Side-chain changes in an antibody Fv against a HigA family antidote protein

This site on a bacterial HigA family addiction module antidote protein mixes greasy and charged side chains on short helices, next to an extended N-terminal segment. Any partner faces the problem of covering that surface while compensating the polar groups it takes out of water. All structures and binding outcomes here are computed, and none has been checked by measurement.

Target sequence: MAQQTKAKLDFIHPGEILALDFLEPMKITAYQLSKSIGIQQTRISEVIADKRGITADTALRLSRYFGNSAQFWMNLQVQYDLRIAQEKNADVYAQISTVSVA

Starting Fv: VH: EVQLVQSGAEVKKPGESLKISCKGSGYTSPFDTVGWVRQMPGKGLEWMGDINLMRSVITYSEKFKVQVTISADKSISTAYLQWSSLKASDTAMYYCARTTRSYSGNDPTVSFYWGQGTLVTVSS VL: DIVMTQTPLSLSVTPGQPASISCRSSQSLLSSNSKPRLHWYLQKPGQSPQLLIYKLSIRLSGVPDRFSGSGSGTDFTLKISRVEAEDVGVYYCSQDLNGKITFGQGTKVEIK

In silico complex, binder last:
């Protein structure tokens, strides 16, 4: 019978997902992507390298090219940003009191 | 839930053709990739290639590129490995392995599935 | 193209003792700023391979914490802190950088 194993992915930058789950399996180069969606190859390379986030403009271009939603890309970016902030500044956020009426 | 079930063992003669299968269950997604791995008797693992099921995009190992054909029928979640003309050196265990990812919920995951293997024996 | 070299190829361990397996790649396995694309598999006798460690150090569900992976861009180590009878089998490192996969030769782990 088939054996199933699973890993929980800890820090998934949207660029990693673009590279590993879209470009690599579809055999699309960063150059081909840049030409197809009208963004400089250096900016695509920076997104893939986890040096640049996905903006709304980039998300809309990617969604047109891959046929998925722009919200898919924006949700990945939001989840990443929240995880990074939480890991860097957890103590800061924990000290903020919830507003009360009293 | 995805299960991978491979076709049964094969005993063949040199020169014959063969197509073995790897059938998954569950919904096929754009993230599904099925790979084929050869293990010759008493030897290690060798990756032969893989296919993205939804796009039918194939990557071959250079060693196997002209020796086998990888294909899929996404409507039945099945990947195939085939030879047009078997050689005795093709005697081996052949595994399929499926990788998929899920981005639903708060914690993205990657899942790995292995078939049970198909023993192919090629002898005169 | 990327060659994966394992040492030792065979290892005989007394139960309860540590074991260490080395894997070296012919080129760096780093992809962007993420962890190296180096994975560890175990093939128990008579079974299909199973993935133990994903991307250097991420243990898959159900893998005991006595297994740990570490290393740099070209030199990698799988450690078993206390070898148990169920750990016998052949261990393989692999890489999947650039969409092509290669495996090390395998390390057979046996109990003395």
């Amino acid at each position: 019978m088939a054996q199933q194993t699973k890993a929980k992915l800890d820090f998934i930058h949207p660029g990693e997902i673009l590279a590993l789950d879209f470009l690599e399996p579809m055999k699309i180069t960063a150059y081909q992507l840049s030409k197809s969606i009208g963004i400089q190859q250096t900016r695509i390379s920076e997104v893939i390298a986890d040096k640049r986030g996905i903006t709304a403009d980039t998300a809309l271009r990617l969604s047109r090219y891959f046929g998925n939603s722009a919200q898919f890309w924006m949700n990945l970016q939001v989840q990443y940003d929240l995880r990074i902030a939480q890991e860097k500044n957890a103590d800061v956020y924990a000290q903020i009191s919830t507003v009360s009426v009293a | 839930e995805v299960q991978l079930v491979q076709s049964g063992a094969e005993v063949k003669k040199p020169g014959e053709s063969l197509k073995i299968s790897c059938k998954g269950s569950g919904y096929t997604s754009p993230f599904d990739t099925v790979g084929w791995v050869r293990q010759m008797p008493g030897k290690g693992l060798e990756w032969m290639g893989d296919i993205n099921l939804m796009r039918s995009v194939i990557t071959y190992s250079e060693k196997f590129k002209v020796q086998v054909t990888i294909s899929a029928d996404k409507s039945i979640s099945t990947a195939y490995l085939q030879w047009s003309s078997l050689k005795a050196s093709d005697t081996a265990m052949y595994y399929c392995a499926r990788t998929t990812r899920s981005y639903s919920g708060n914690d993205p995951t990657v899942s790995f599935y292995w078939g049970q293997g198909t023993l192919v024996t090629v002898s005169s | 193209d990327i060659v994966m070299t394992q040492t030792p190829l065979s290892l005989s361990v007394t139960p309860g003792q540590p074991a260490s397996i080395s894997c070296r790649s012919s080129q760096s396995l780093l992809s962007s700023n993420s962890k190296p694309r180096l994975h560890w598999y175990l093939q128990k006798p008579g079974q299909s391979p199973q993935l133990l460690i994903y991307k250097l150090s991420i243990r898959l569900s159900g893998v005991p914490d006595r297994f740990s992976g570490s290393g740099s861009g070209t030199d990698f180590t799988l450690k078993i802190s206390r070898v148990e009878a169920e750990d016998v089998g052949v261990y393989y490192c692999s890489q999947d950088l650039n969409g092509k996969i290669t495996f090390g030769q395998g390390t057979k782990v046996e109990i003395k």

Numbering runs sequentially along each chain and follows no antibody scheme. Binder residues carry VH or VL, and unprefixed residues belong to the target. Each mutant is built on and compared with the template, the best design so far, and its changes are kept only if it ranks higher.

The predicted interaction between the target and the VH p.Pro108Leu mutant benefits greatly. The starting Fv cannot be placed reliably on the target, whereas this CDR-H3 leucine lies against Leu9 and Asp21 and forms a main-chain hydrogen bond with Leu9. Proline lacks an amide hydrogen and restricts the backbone, so replacing it probably allows strand pairing. This mutant becomes the template.

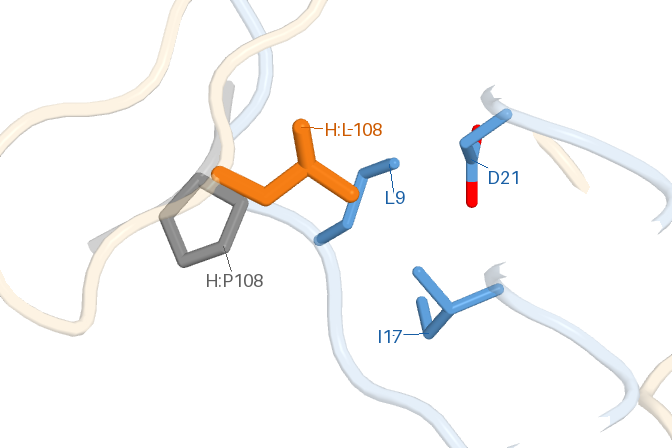
VH p.Pro108Leu, with the old binder overlaid on the new pose, the old side chain gray, the new one orange, and target Leu9, Ile17 and Asp21 blue. Only one of the repeated predictions is pictured each time, with dashes for its possible hydrogen bonds; the description keeps to bonds found in a majority of the models.

For VH p.Met54Tyr, the prediction is essentially unchanged binding. Neither residue holds a contact from this CDR-H2 position, which presumably explains the indifference, and methionine stays.

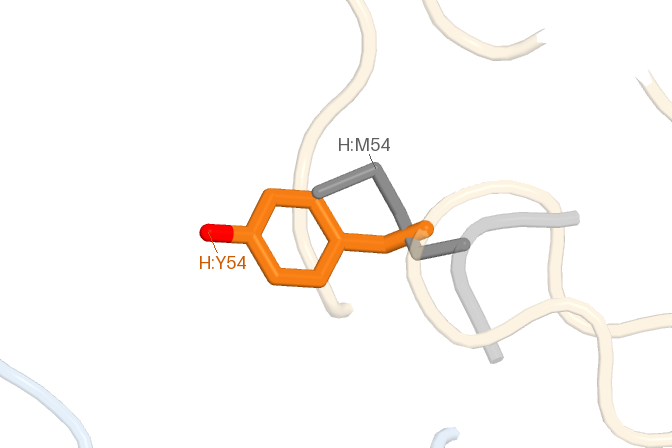
VH p.Met54Tyr, with no target residue near enough to draw.

Computed affinity following VH p.Ile51Asp decreases. The CDR-H2 isoleucine only grazes Lys27, and aspartate makes no lasting contact. VH Arg55 also loses its hydrogen bond to the Lys27 backbone, and VH Asp107 its packing against Lys8, so the new charge may act indirectly by unsettling the loop.

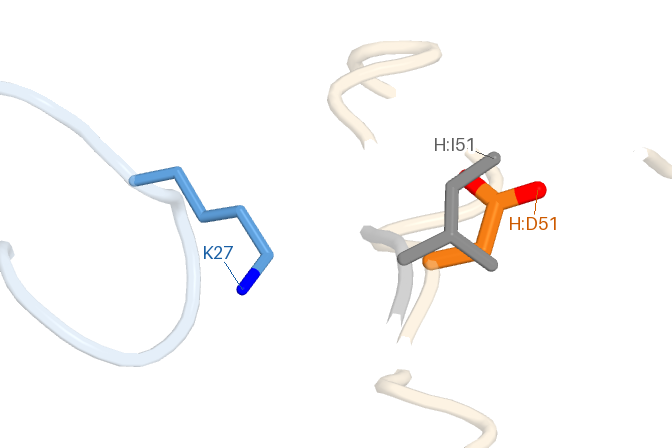
VH p.Ile51Asp beside target Lys27.

The mutant with VH p.Phe31Met and VH p.Val110Leu shows poorer predicted binding. In CDR-H1, methionine keeps the ring's contact with Met26 but misses Phe22. In CDR-H3, leucine pairs with the Ala7 backbone and touches Leu9, just as valine does. VH Tyr103 also leaves Phe22, and VH Asp107 loses its salt bridge to Lys8. Uncovering Phe22 is a plausible cost, though neither change is tested alone.

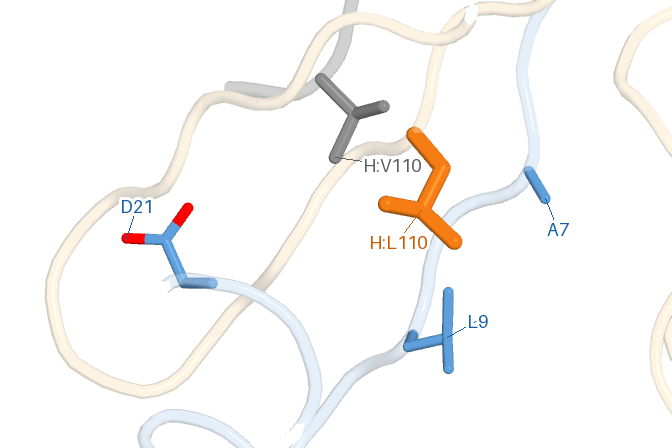
VH p.Val110Leu with target Ala7, Leu9 and Asp21.

Together, VH p.Thr33Leu, VH p.Tyr113Thr and VL p.Ser34Met seem unfavorable to modelled binding. The methionine extends beyond Glu16 to Leu20 and Ile48, but the leucine merely brushes Pro25 and Lys27, and VH Thr113 gives up most of the tyrosine's packing against Gln4. Losses in VH may outweigh the added VL contact.

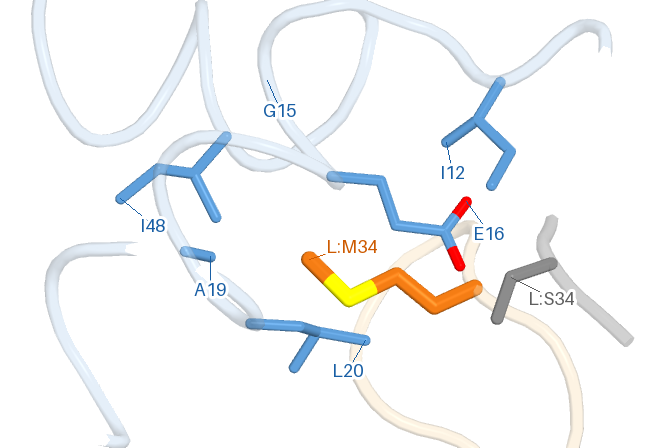
VL p.Ser34Met among target Glu16, Leu20 and Ile48.

With VH p.Ile58Ala, VH p.Tyr103Leu and VL p.Ser34Ile, the predicted interaction benefits. Alanine drops a marginal contact with Lys27, leucine takes over tyrosine's place against Phe22 and Phe72, and isoleucine meets Glu16 as serine does. VL Asp96 no longer sits near Glu24, which may relieve repulsion. No single change can claim the gain, and all three enter the template.

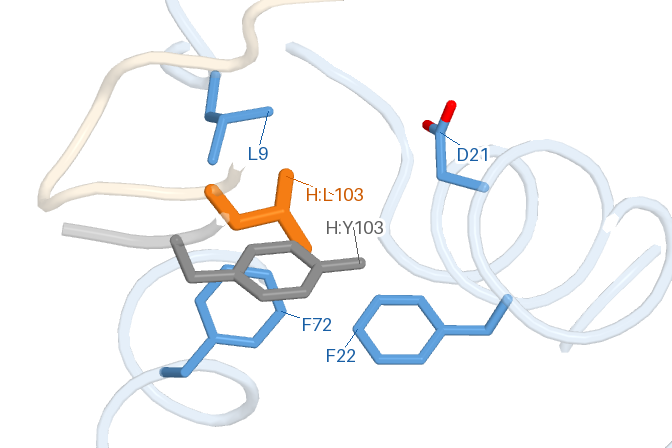
VH p.Tyr103Leu with target Leu9, Asp21, Phe22 and Phe72.

For VH p.Asn106Gly, VH p.Asp107Thr and VL p.Ile34Ser, the prediction is greatly weakened binding. The new residues hydrogen-bond to Gln79, Asp10 and Glu16, respectively, and further bonds appear elsewhere, so the contacts do not explain the result. Glycine's flexibility or the loss of isoleucine's packing against Glu16 could contribute.

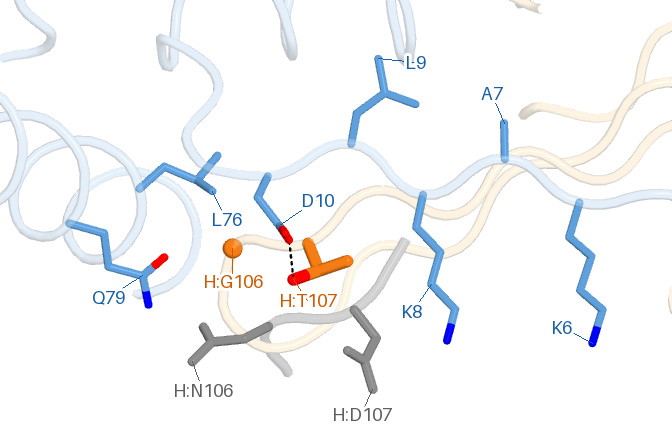
VH p.Asn106Gly and VH p.Asp107Thr near target Lys8, Asp10 and Gln79.

Expected affinity following VH p.Asn106Phe and VL p.Arg37Glu falls steeply, and no reliable complex emerges. The asparagine has no settled partner in this template, but the CDR-L1 arginine forms a salt bridge with Glu24. Reversing that charge probably turns attraction into repulsion, although the bulky phenylalanine may also interfere.

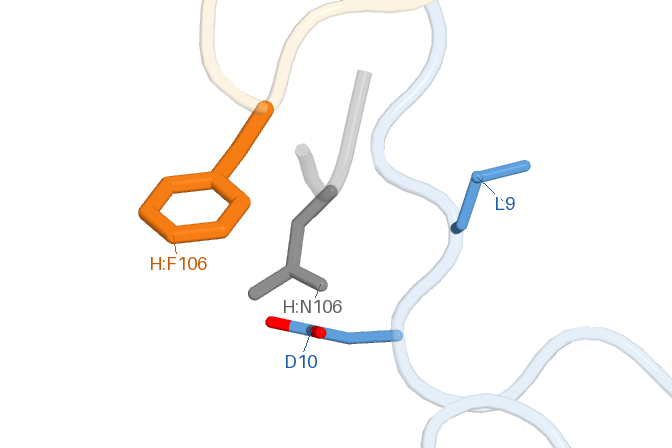
VH p.Asn106Phe overlaid on the template's pose, near target Leu9 and Asp10.

The mutant with VH p.Asn52Phe, VH p.Asn106Gly and VL p.Leu60Ala shows far poorer predicted binding, and its placement is uncertain. In the template, VH Asn52 bonds to the Pro25 backbone and rests against Met26, while VL Leu60 covers Thr5. Phenylalanine cannot supply that bond and alanine has little reach, so either could matter, as could the glycine.

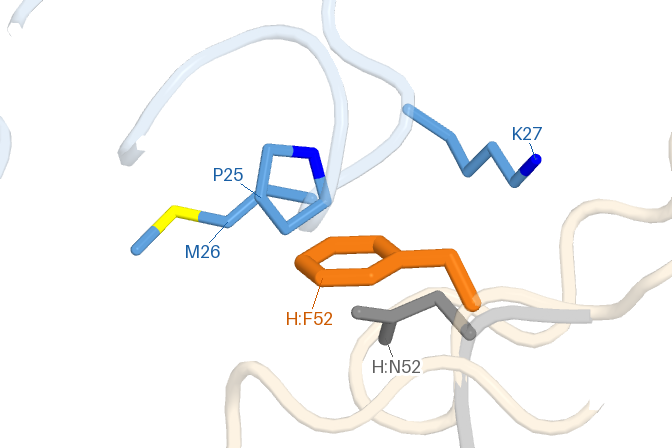
VH p.Asn52Phe overlaid on the template's pose, beside target Pro25, Met26 and Lys27.

Placed in the template, VH p.Asp50Tyr and VL p.Ile58Leu seem highly unfavorable to modelled binding, leaving no well-defined complex. The aspartate forms a salt bridge with Lys27, whereas the isoleucine has no consistent contact. Exchanging a small anion for a large neutral ring is the likelier cause.

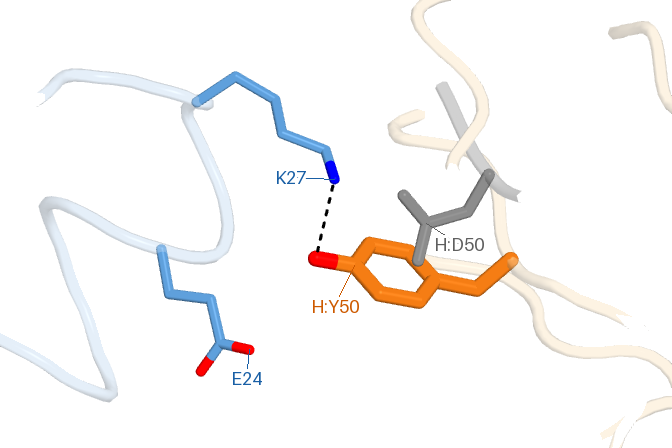
VH p.Asp50Tyr with target Glu24 and Lys27.

With VH p.Arg101Gly and VH p.Asp107Glu, the predicted interaction suffers badly. The arginine lies across Asp21 and Pro25 and pairs its charge with Asp21, and glycine does none of this. Glutamate turns a glancing contact with Lys8 into a salt bridge, which apparently cannot compensate.

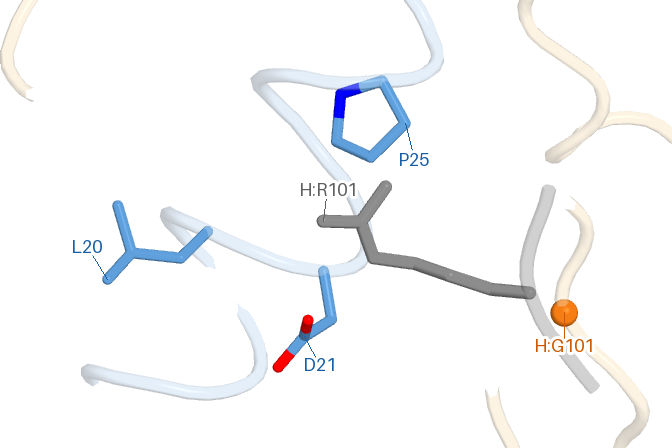
VH p.Arg101Gly with target Leu20, Asp21 and Pro25.

For VH p.Thr59Gln and VH p.Phe112Asn, the prediction is much weaker binding. Glutamine bonds to Glu24 instead of threonine's partner, Lys27. Asparagine pairs with the Gln3 backbone, where phenylalanine only skims Gln3 and Thr5. However, VH Asp50 now approaches the like-charged Glu24, VL Asn33 loses its bond to target Asp50, and VH Leu108 leaves Asp21, suggesting a broadly poorer fit.

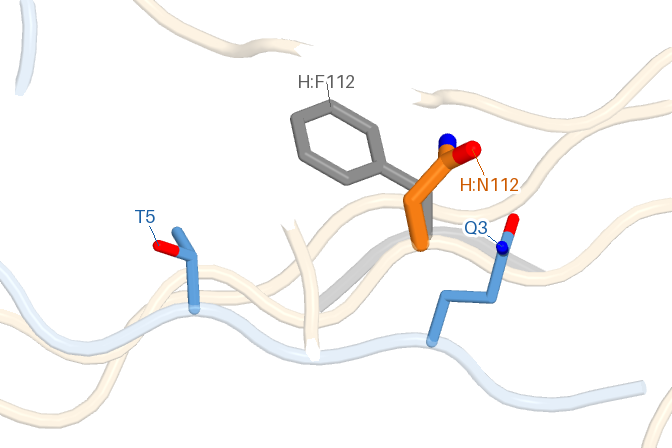
VH p.Phe112Asn beside target Gln3 and Thr5.

Computed affinity following VH p.Leu103Phe and VH p.Asp107Thr increases. Phenylalanine retains leucine's contacts with Phe22 and Phe72 and adds Leu9 and Ile17, plausibly filling this hydrophobic patch better. Threonine settles against Lys6, where aspartate only grazes Lys8, and VH Arg101 gains a bond to the Leu20 backbone. The two changes share the credit and both join the template.

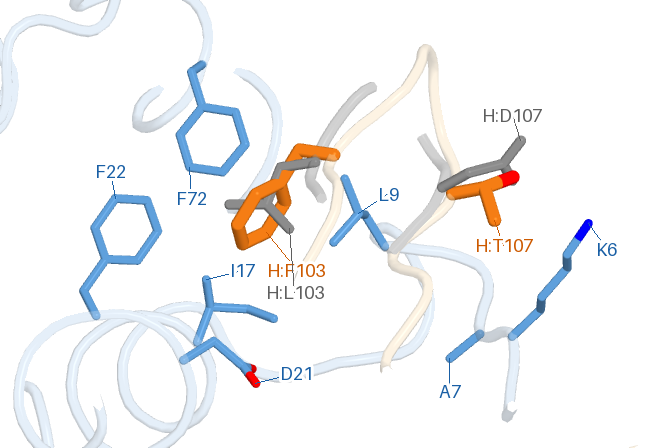
VH p.Leu103Phe and VH p.Asp107Thr with target Lys6, Leu9, Ile17, Phe22 and Phe72.

The mutant with VH p.Phe103Tyr and VL p.Tyr54Ser shows poorer predicted binding. The new tyrosine loses Ile17, the framework serine no longer reaches Thr5, and VH Arg101 releases the Leu20 backbone. A hydroxyl may be unwelcome in the nonpolar patch, but the VL change could equally be responsible.

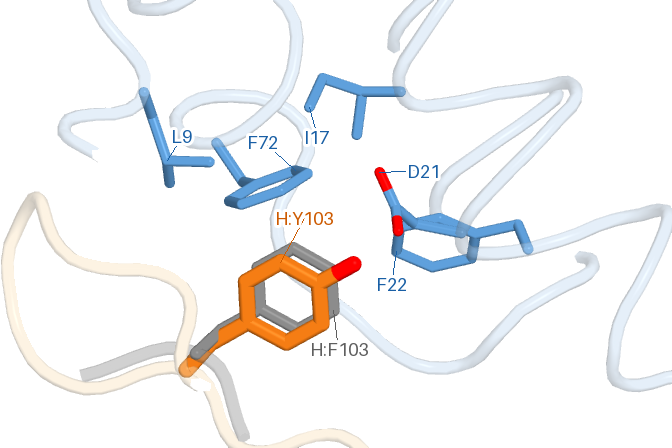
VH p.Phe103Tyr among target Leu9, Ile17, Phe22 and Phe72.

In combination, VH p.Asn106Val, VL p.Ser32Met and VL p.Ile58Met seem strongly unfavorable to modelled binding, with no dependable pose. In the current template, VH Asn106 hydrogen-bonds to Leu9 and Asp10, VL Ser32 bonds to the Ala49 backbone, and VL Ile58 hardly reaches Thr5. Replacing the two polar side chains with nonpolar ones probably disrupts those bonds.

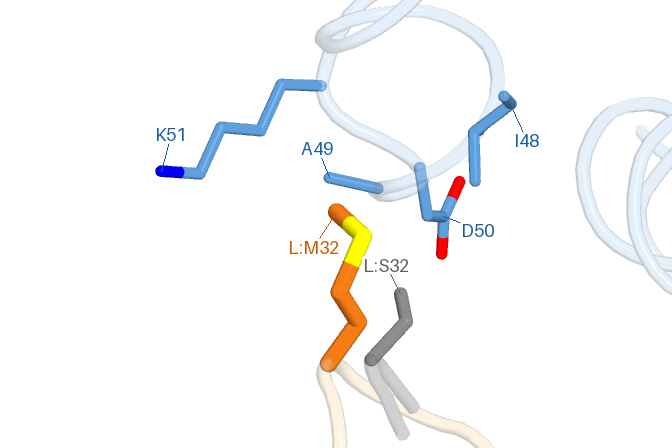
VL p.Ser32Met overlaid on the template's pose, near target Ile48, Ala49, Asp50 and Lys51.

With VH p.Phe31Tyr, VH p.Ala58Thr and VL p.Ile34Ser, the predicted interaction suffers severely. Tyrosine keeps Phe22 and Met26 but loses Asp21, serine keeps Glu16 but loses Leu20, and threonine, like alanine, scarcely meets Lys27. Adding hydroxyls at nonpolar positions may be costly, though the contact losses look modest for so large a drop.

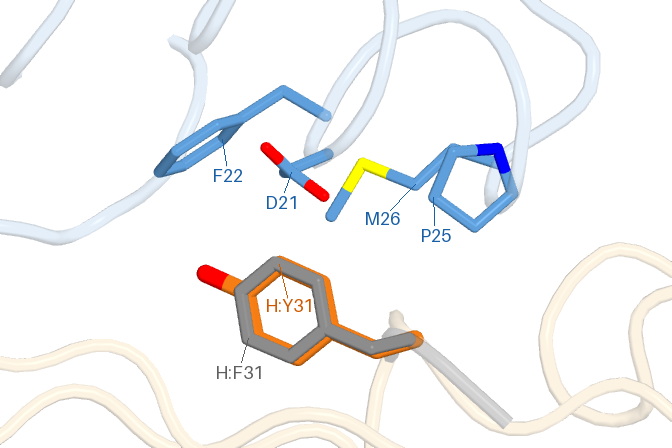
VH p.Phe31Tyr with target Asp21, Phe22, Pro25 and Met26.

For VH p.Phe112Met, the prediction is weakened binding. Both residues make the same main-chain bond with Gln3, yet VH Arg101 loses its bond to Leu20, VL Ile34 leaves Glu16, and VH Asp50 moves close to Glu24. The ring may therefore support the arrangement of the binding loops.

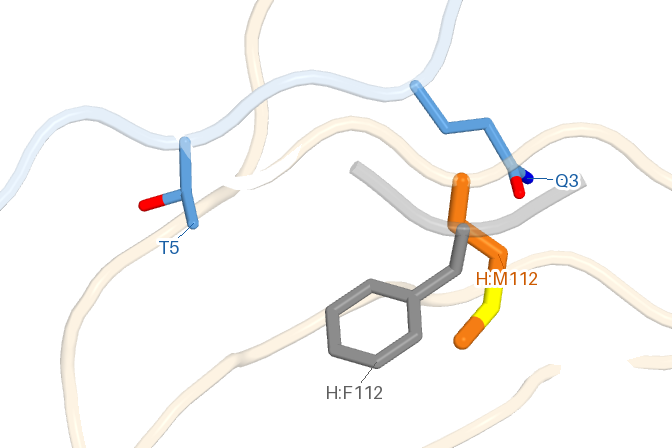
VH p.Phe112Met beside target Gln3 and Thr5.

The best design overall is the template formed by VH p.Leu103Phe and VH p.Asp107Thr. It differs from the start at VH Ala58, VH Phe103, VH Thr107, VH Leu108 and VL Ile34, and is predicted to bind far better, in a confidently modelled complex.

Final Fv: VH: EVQLVQSGAEVKKPGESLKISCKGSGYTSPFDTVGWVRQMPGKGLEWMGDINLMRSVATYSEKFKVQVTISADKSISTAYLQWSSLKASDTAMYYCARTTRSFSGNTLTVSFYWGQGTLVTVSS VL: DIVMTQTPLSLSVTPGQPASISCRSSQSLLSSNIKPRLHWYLQKPGQSPQLLIYKLSIRLSGVPDRFSGSGSGTDFTLKISRVEAEDVGVYYCSQDLNGKITFGQGTKVEIK

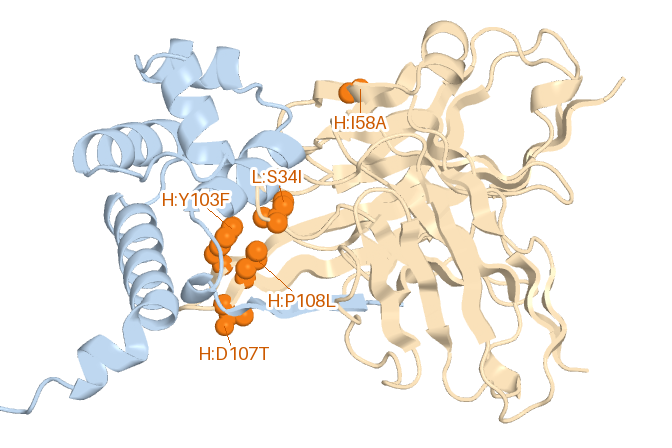
The final complex, with the target pale blue, the binder pale orange and side chains that differ from the start as orange spheres.

The predictions favor a CDR-H3 that pairs as a strand with the target's N-terminal segment. In the final model, the backbones of VH Asn106, VH Leu108, VH Val110 and VH Phe112 meet Leu9, Ala7, Thr5 and Gln3, respectively, a register shifted from the earliest poses. Single changes support leucine over proline at VH 108, phenylalanine over methionine at VH 112, and isoleucine over aspartate at VH 51.

The remaining preferences rest on combined changes and are less certain. On the helices, the models favor nonpolar side chains without hydroxyls: VH Phe103 against Ile17, Phe22 and Phe72, VH Phe31 against Phe22 and Met26, and VL Ile34 against Leu20. Around these they favor complementary charges, with VH Arg101 at Asp21, VL Arg37 at Glu24 and VH Asp50 at Lys27, and small hydrogen-bonding side chains at VH Asn52, VH Thr59, VH Asn106 and VL Ser32. They argue against removing or reversing those charges, replacing the small polar groups with bulkier or greasier ones, and counting on a new hydrogen bond to repay lost packing.